Biochemist: The target is ribosome-binding factor A from Blastopirellula: MQLCRQVLETLEMVLSGEIDDDRLPILHVVEVVPAPDSSRMLVTLSADIAATDDDPDEILNTLSEYADLLRMEVAAAIHRKKAPQLLFHLAPSPLSPLDSDD

The starting minibinder is: SSEEEEEEERREKLETVIEIFRGDPSKEELKEAFDILISVLEKINPAFAKAARDLRDRLLAGESKESILNQIEQPFFSYLEFLEEEGKIDVLNQ

The two are predicted to dock like this:
Amino acid sequence: MQLCRQVLETLEMVLSGEIDDDRLPILHVVEVVPAPDSSRMLVTLSADIAATDDDPDEILNTLSEYADLLRMEVAAAIHRKKAPQLLFHLAPSPLSPLDSDD
Amino acid sequence: SSEEEEEEERREKLETVIEIFRGDPSKEELKEAFDILISVLEKINPAFAKAARDLRDRLLAGESKESILNQIEQPFFSYLEFLEEEGKIDVLNQ
């Protein structure tokens, strides 16, 4: 069972259900990887095509305002006392090959 | 040792990349910085190498230098500085 999978599922839930911010498009978590261990994780996101008006850098800036919330939700979900650092990358399209195992 | 030498080379390359990104690079300098960044990251974090390659490819495809730099500055610089500070740039050598 992969820790990164738990983090991915938690982030997807929080981004879709707990964060209600008009500045953010609908976001999907494409991939979570350690960078290089579980104390720091790279989170790759895609924006839903319906929210194409937002600049990628504005999306990332808004997400940074929620960084502490996201870290605490992840720490709680994976039962860790120290919250991992979350680093965000926005993928170039909602149908990115990053979600493919080809 | 060659392991310590490889780590020092990676760190020096990352420092060079950071200096380029912070130094108001031309499009050509930015592409070169991405090439260096990708070569280093492929060894220590393939997922970040993929993200860096994505940004480089978007730059070459016509996305503005300003947009690309803004996307680097918010998450990528924090990540690079964080890895350097923590000394955790050795994922592939375990």

All structures and binding outcomes here are computer predictions, not measurements.

What does Glu66Lys + Pro75Leu do to the binder?

Structural biologist: Predicted affinity is higher, so this mutant becomes the working design. Both positions lie in helix 4. Pro75 only grazes the target's Leu87 and Phe88, whereas Leu75 packs against its His89, and binder Gln74 gains a hydrogen bond to target Asn61. Position 66 has no steady contact before or after. Leucine plausibly suits both the helix and the target's strand better than proline, though neither substitution is tested alone.

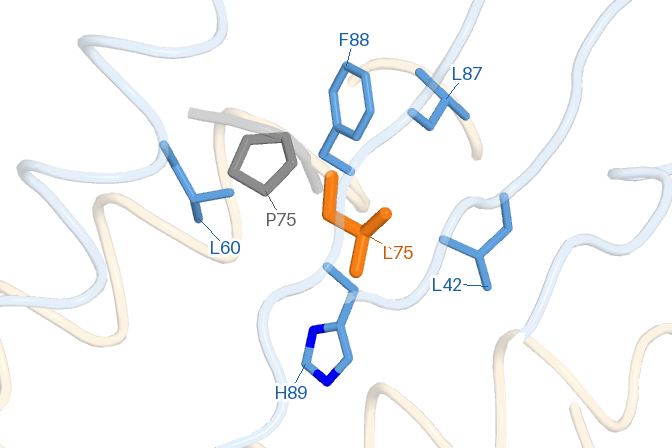
Pro75Leu, with the old side chain in gray, the new one in orange, and target residues including Leu87, Phe88 and His89 in blue. These views use one predicted model apiece and draw its polar contacts as dashes; the text counts only contacts that most of the models share.

Biochemist: What about Gln71Asn + Leu75Phe + Tyr79Gln?

Structural biologist: Predicted affinity is much lower, and no reliable binding pose emerges. In the working design, Leu75 rests on target His89, while Gln71 brushes target Pro56 and Leu60, and Tyr79 target Ala35 and Pro36. Phenylalanine may be too bulky, but any of these helix 4 changes could be responsible.

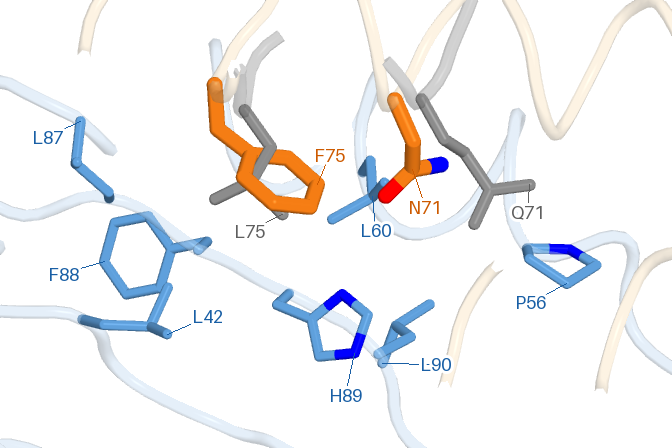
Leu75Phe and Gln71Asn with target Pro56, Leu60 and His89.

Biochemist: And Ala51Leu + Gln71Ser?

Structural biologist: This mutant also has far lower predicted affinity. Ala51, in helix 3, sits against target His89, where leucine may not fit, and serine shortens the reach of position 71 toward target Leu60. The new contacts are too uncertain to check either idea.

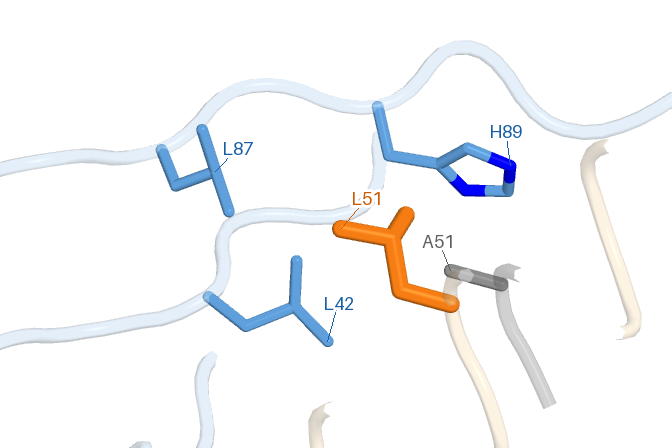
Ala51Leu with target Leu42, Leu87 and His89.

Biochemist: How does Lys50Gln + Arg58Leu fare?

Structural biologist: It lowers predicted affinity. In helix 3, Lys50 only skims target Glu31, but Arg58 hydrogen-bonds to the backbone of target Leu90 and leans on Pro92. A leucine side chain cannot make that bond, which may contribute, though the mutant's placement is unclear.

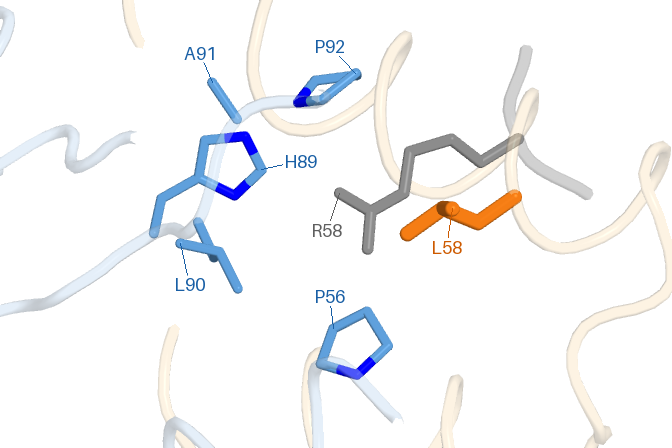
Arg58Leu with target Leu90 and Pro92.

Biochemist: What happens with Gln71Val + Leu75Tyr?

Structural biologist: Predicted affinity falls sharply, with no dependable model of the complex. Tyrosine puts a large ring where Leu75 meets target His89, and valine, a poor helix former, replaces the glutamine near target Pro56 and Leu60. Either crowding or a less stable helix could explain it.

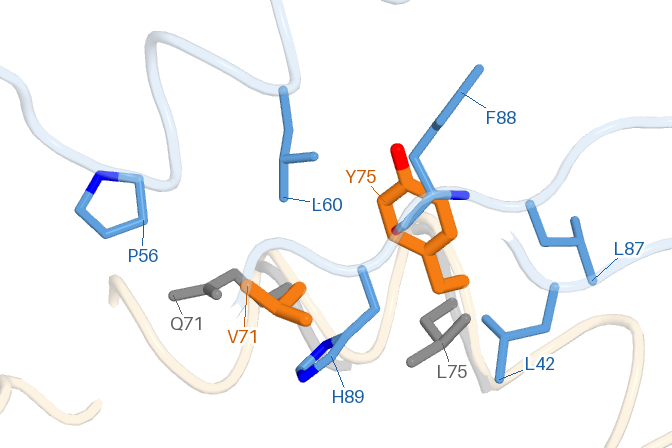
Leu75Tyr and Gln71Val, overlaid on the earlier pose, with target Pro56, Leu60 and His89.

Biochemist: And Leu75Arg + Phe82Ile?

Structural biologist: Again, predicted affinity is much lower, and the binder cannot be placed with confidence. Arginine brings a charge to the packing site on target His89, while isoleucine removes the helix 4 ring that lies against target Pro36 and Arg40. Each replacement of Leu75 has fared badly, although always alongside other substitutions.

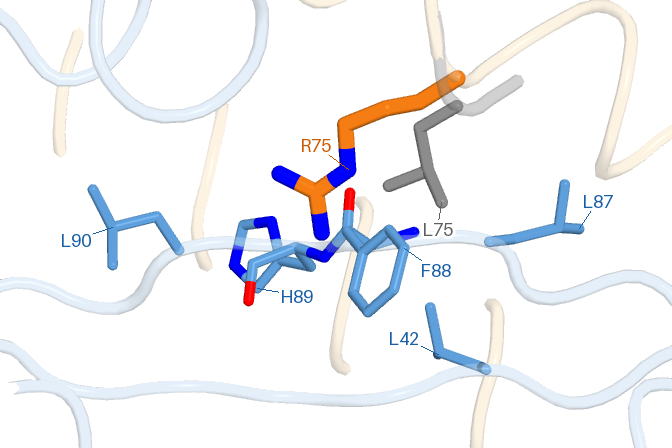
Leu75Arg, overlaid on the earlier pose, with target Leu87, Phe88 and His89.

Biochemist: What does Arg58Ile + Ser67Thr give?

Structural biologist: Lower predicted affinity, and an uncertain pose. Like leucine, isoleucine cannot replace the bond from Arg58 to target Leu90, and it may leave that backbone facing a nonpolar group. Ser67, in helix 4, only grazes target Asp57, and threonine keeps its hydroxyl, so position 58 is the likelier cause.

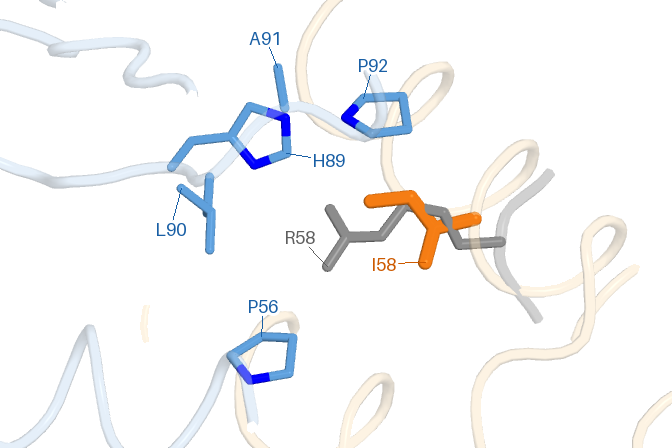
Arg58Ile with target Leu90 and Pro92.

Biochemist: What about Phe48Leu?

Structural biologist: Predicted affinity rises, making this the working design. Phe48, in helix 3, packs against target Ala35, Leu42 and Leu87, while leucine touches the latter two only lightly. The binder's loop residue Asn45 now meets target Ala35 and Pro36 and hydrogen-bonds to the Ala35 backbone, although binder Ala47 leaves target Val33. Removing the ring may let the loop settle closer.

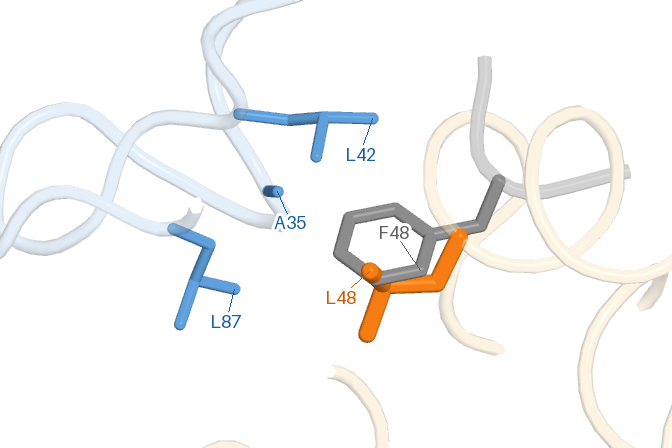
Phe48Leu with target Ala35, Leu42 and Leu87.

Biochemist: And Leu48Met + Ser67Thr + Gln74His?

Structural biologist: Predicted affinity is higher again, and all three carry forward. Flexible Met48 packs against target Leu42 and Leu87. Thr67 preserves a hydrogen bond to target Asp57, and His74 keeps the one to target Asn61 while adding packing on Leu60. Binder Tyr79 and Phe82 gain contact with target Leu87 and Gln85, respectively. Binder Asn70 switches its bond from target Asp57 to Asn61, and binder Gln71 loses packing on target Pro56 and Asp57. Fuller hydrophobic packing may explain the gain, but no single substitution can claim it.

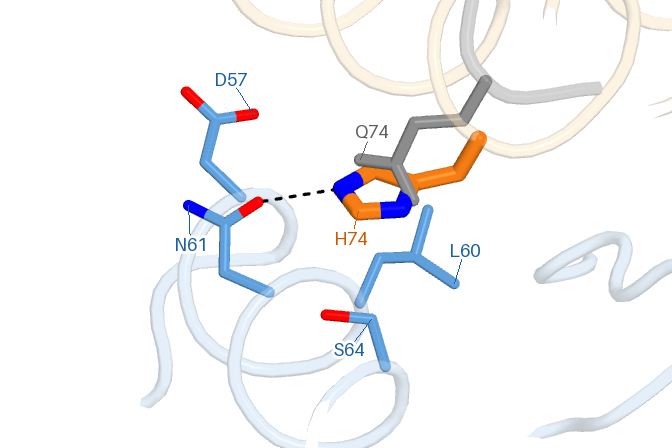
Gln74His with target Leu60 and Asn61.

Biochemist: What does Ala51Leu do alone?

Structural biologist: It makes predicted affinity far lower and leaves no trustworthy pose. Here the substitution is isolated, which supports the idea that alanine's methyl group fits against target His89 with little room to spare.

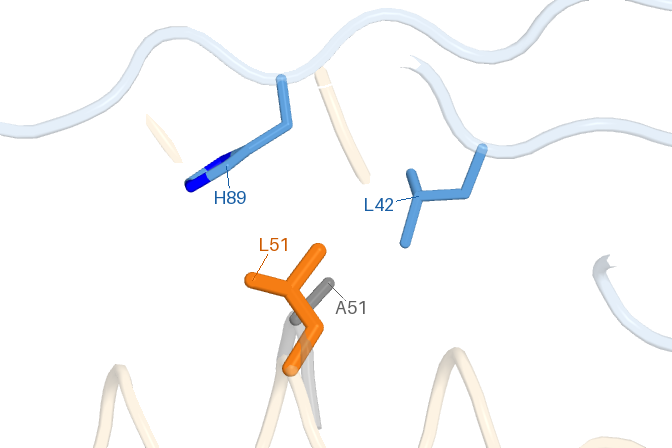
Ala51Leu with target Leu42 and His89.

Biochemist: How about Ser78Arg + Phe82Glu?

Structural biologist: The pair raises predicted affinity and joins the working design. In helix 4, Ser78 hardly reaches target Leu87, whereas the long arginine lies against it. Glu82 gives up phenylalanine's contact with target Leu87, keeps the one with Gln85 and forms a salt bridge with Arg40. Both reach and complementary charge may help. Meanwhile, binder Asn70 leaves target Asn61 and replaces Thr67 as the partner of target Asp57, and binder Asp54 loses packing on target His89.

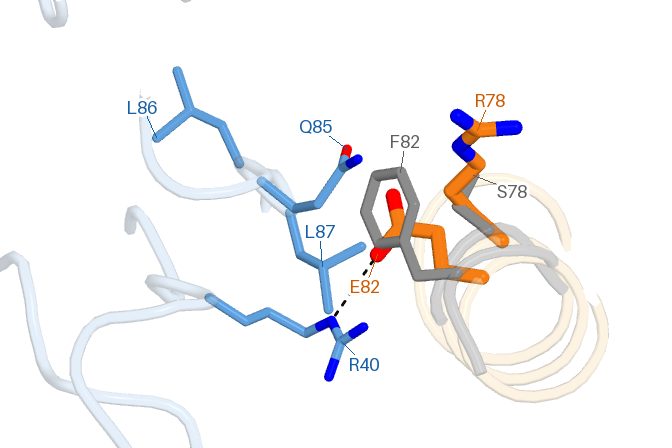
Phe82Glu and Ser78Arg with target Arg40, Gln85 and Leu87.

Biochemist: And His74Ser + Tyr79Leu + Leu83Gln?

Structural biologist: Predicted affinity drops steeply, and the new interface is unresolved. Serine is probably too short to span target Leu60 and Asn61 as His74 does. Position 79 loses the ring that covers target Arg40 and Leu87, while Leu83 has only a glancing contact with Arg40 to lose. These helix 4 effects cannot be separated.

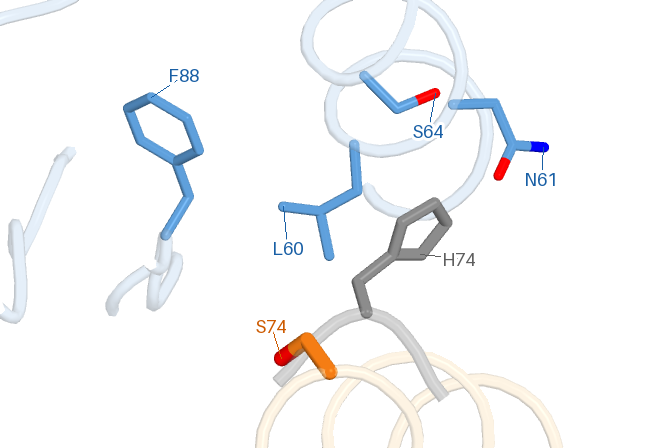
His74Ser, overlaid on the earlier pose, with target Leu60 and Asn61.

Biochemist: What comes of Arg58Lys + Glu86Leu?

Structural biologist: Much lower predicted affinity. Lys58 retains arginine's contacts with target Leu90 and Pro92, but Leu86, in helix 4, loses glutamate's salt bridge to target Arg40. Nearby, binder Tyr79 comes off target Leu87 and binder Glu82 off target Gln85. New helix 3 contacts with target Ala35 and Pro92 do not compensate. The lost charge pair is the likeliest cause.

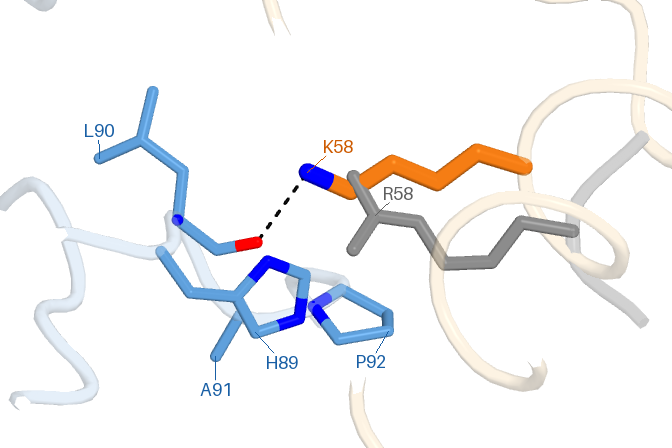
Arg58Lys with target Leu90 and Pro92.

Biochemist: And Lys27Arg + Leu55Ser?

Structural biologist: Predicted affinity is essentially unchanged, so neither is kept. Position 27, in helix 2, makes no steady contact either way. In helix 3, Ser55 loses leucine's packing on target His89, and Asp54 loses its hydrogen bond there. Binder Asn70 also loses its bond to target Asp57. Binder Lys66, however, gains a salt bridge to target Asp55 and packing on Asp57, which may offset these losses.

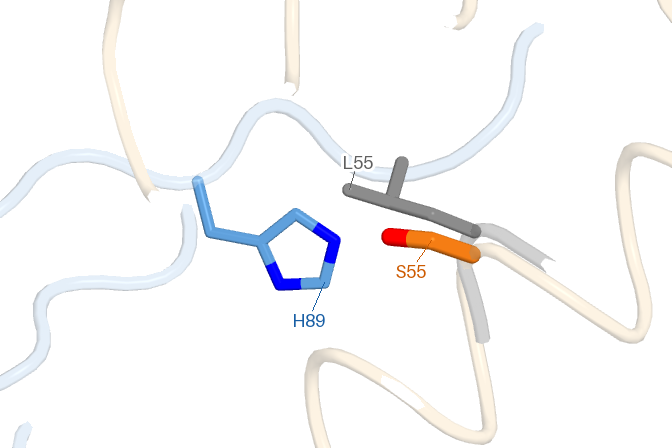
Leu55Ser with target His89.

Biochemist: What about Lys50Arg + Leu55Ile + Arg58Ser + Gln71Lys?

Structural biologist: This mutant has higher predicted affinity and becomes the working design. Position 50 shifts its light touch from target Glu31 to Val33, while Ile55 and Lys71 maintain packing on target His89 and Leu60, respectively. Positions 58 and 71 both lose hydrogen bonds to the backbone of target Leu90, so those are dispensable here, and Ser58 merely brushes target Pro92. Binder Thr67 and Asn70 regain bonds to target Asp57 and Asn61, respectively. This exchange of contacts does not clearly explain the gain.

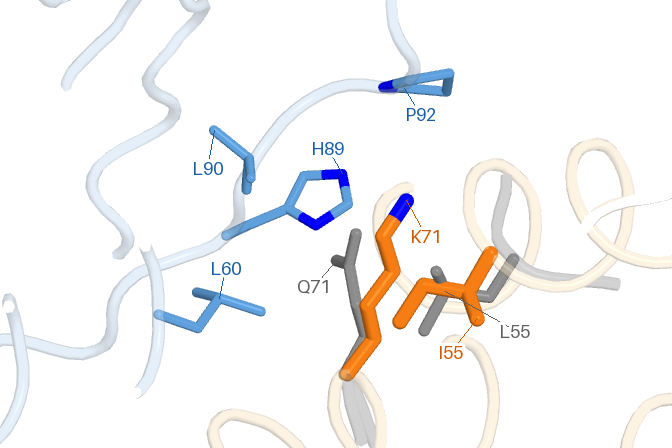
Gln71Lys and Leu55Ile with target Leu60, His89 and Leu90.

Biochemist: How does Ala47Gly + Arg50Met fare?

Structural biologist: Its predicted affinity is far lower, with no convincing docked arrangement. Glycine removes the methyl group resting on target Ala35 and may loosen helix 3. Methionine removes a charge from a position that scarcely meets target Val33. Glycine seems the stronger suspect, but it is not isolated.

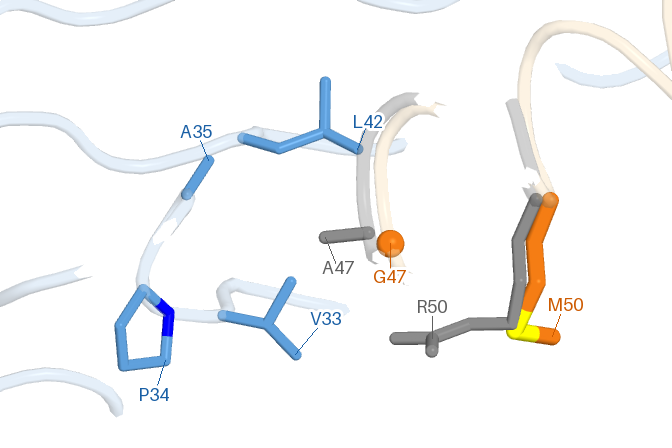
Ala47Gly and Arg50Met, overlaid on the earlier pose, with target Val33 and Ala35.

Biochemist: And Arg78Leu?

Structural biologist: Predicted affinity is much lower. Arg78 lies against target Leu87, yet hydrophobic leucine cannot stand in for it. Arginine's length may matter, or its charge near binder Glu82, but the mutant's pose is too uncertain to say.

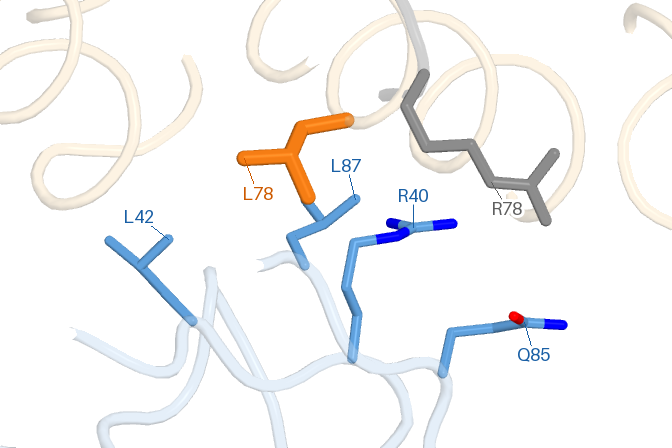
Arg78Leu, overlaid on the earlier pose, with target Arg40, Gln85 and Leu87.

Biochemist: Which design comes out best overall?

Structural biologist: The working design reached with Lys50Arg + Leu55Ile + Arg58Ser + Gln71Lys. Relative to the start, it also carries Phe48Met + Glu66Lys + Ser67Thr + Gln74His + Pro75Leu + Ser78Arg + Phe82Glu. Its predicted affinity is far higher than the starting design's, and its interface is modelled with confidence.

Its sequence is: SSEEEEEEERREKLETVIEIFRGDPSKEELKEAFDILISVLEKINPAMARAARDIRDSLLAGESKKTILNKIEHLFFRYLEELEEEGKIDVLNQ

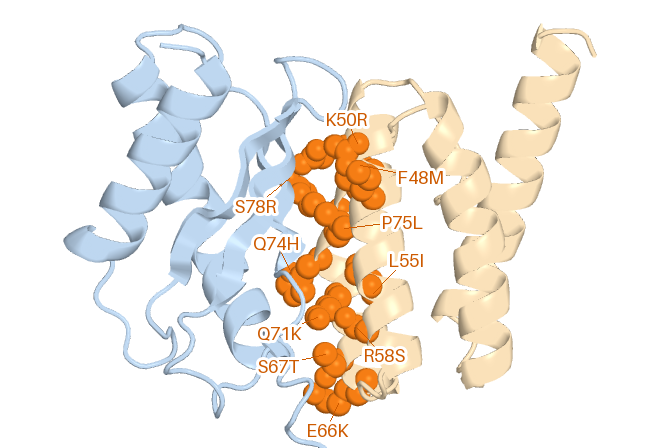
The whole final complex, with the target in pale blue, the binder in pale orange and side chains that differ from the start as orange spheres.

Biochemist: So what does this target want from a binder?

Structural biologist: The predictions favor well-sized packing groups along the target strand bearing Leu87 and His89. Its His89 takes the binder's small Ala51, aliphatic Ile55 and Leu75, and a hydrogen bond from Asp54. Its Leu87 takes flexible Met48, long Arg78 and aromatic Tyr79.

Around that core, they favor acidic binder residues at 82 and 86, facing target Arg40. On the target's helix, Asp57 and Asn61 pair with polar groups from binder Lys66, Thr67, Asn70 and His74, while Leu60 is covered by binder Lys71 and His74. Binder Asn45 and Ala47 meet the target's loop at Ala35.

The clearest things to avoid are leucine at binder positions 51 and 78, each of which sharply lowers predicted affinity alone, and phenylalanine is less favored than leucine at 48. With less certainty, because they come with other substitutions, the predictions also disfavor aromatic residues or arginine at 75, glycine at 47, leucine or isoleucine at 58, smaller side chains at 74 and 79, and loss of the acid at 86.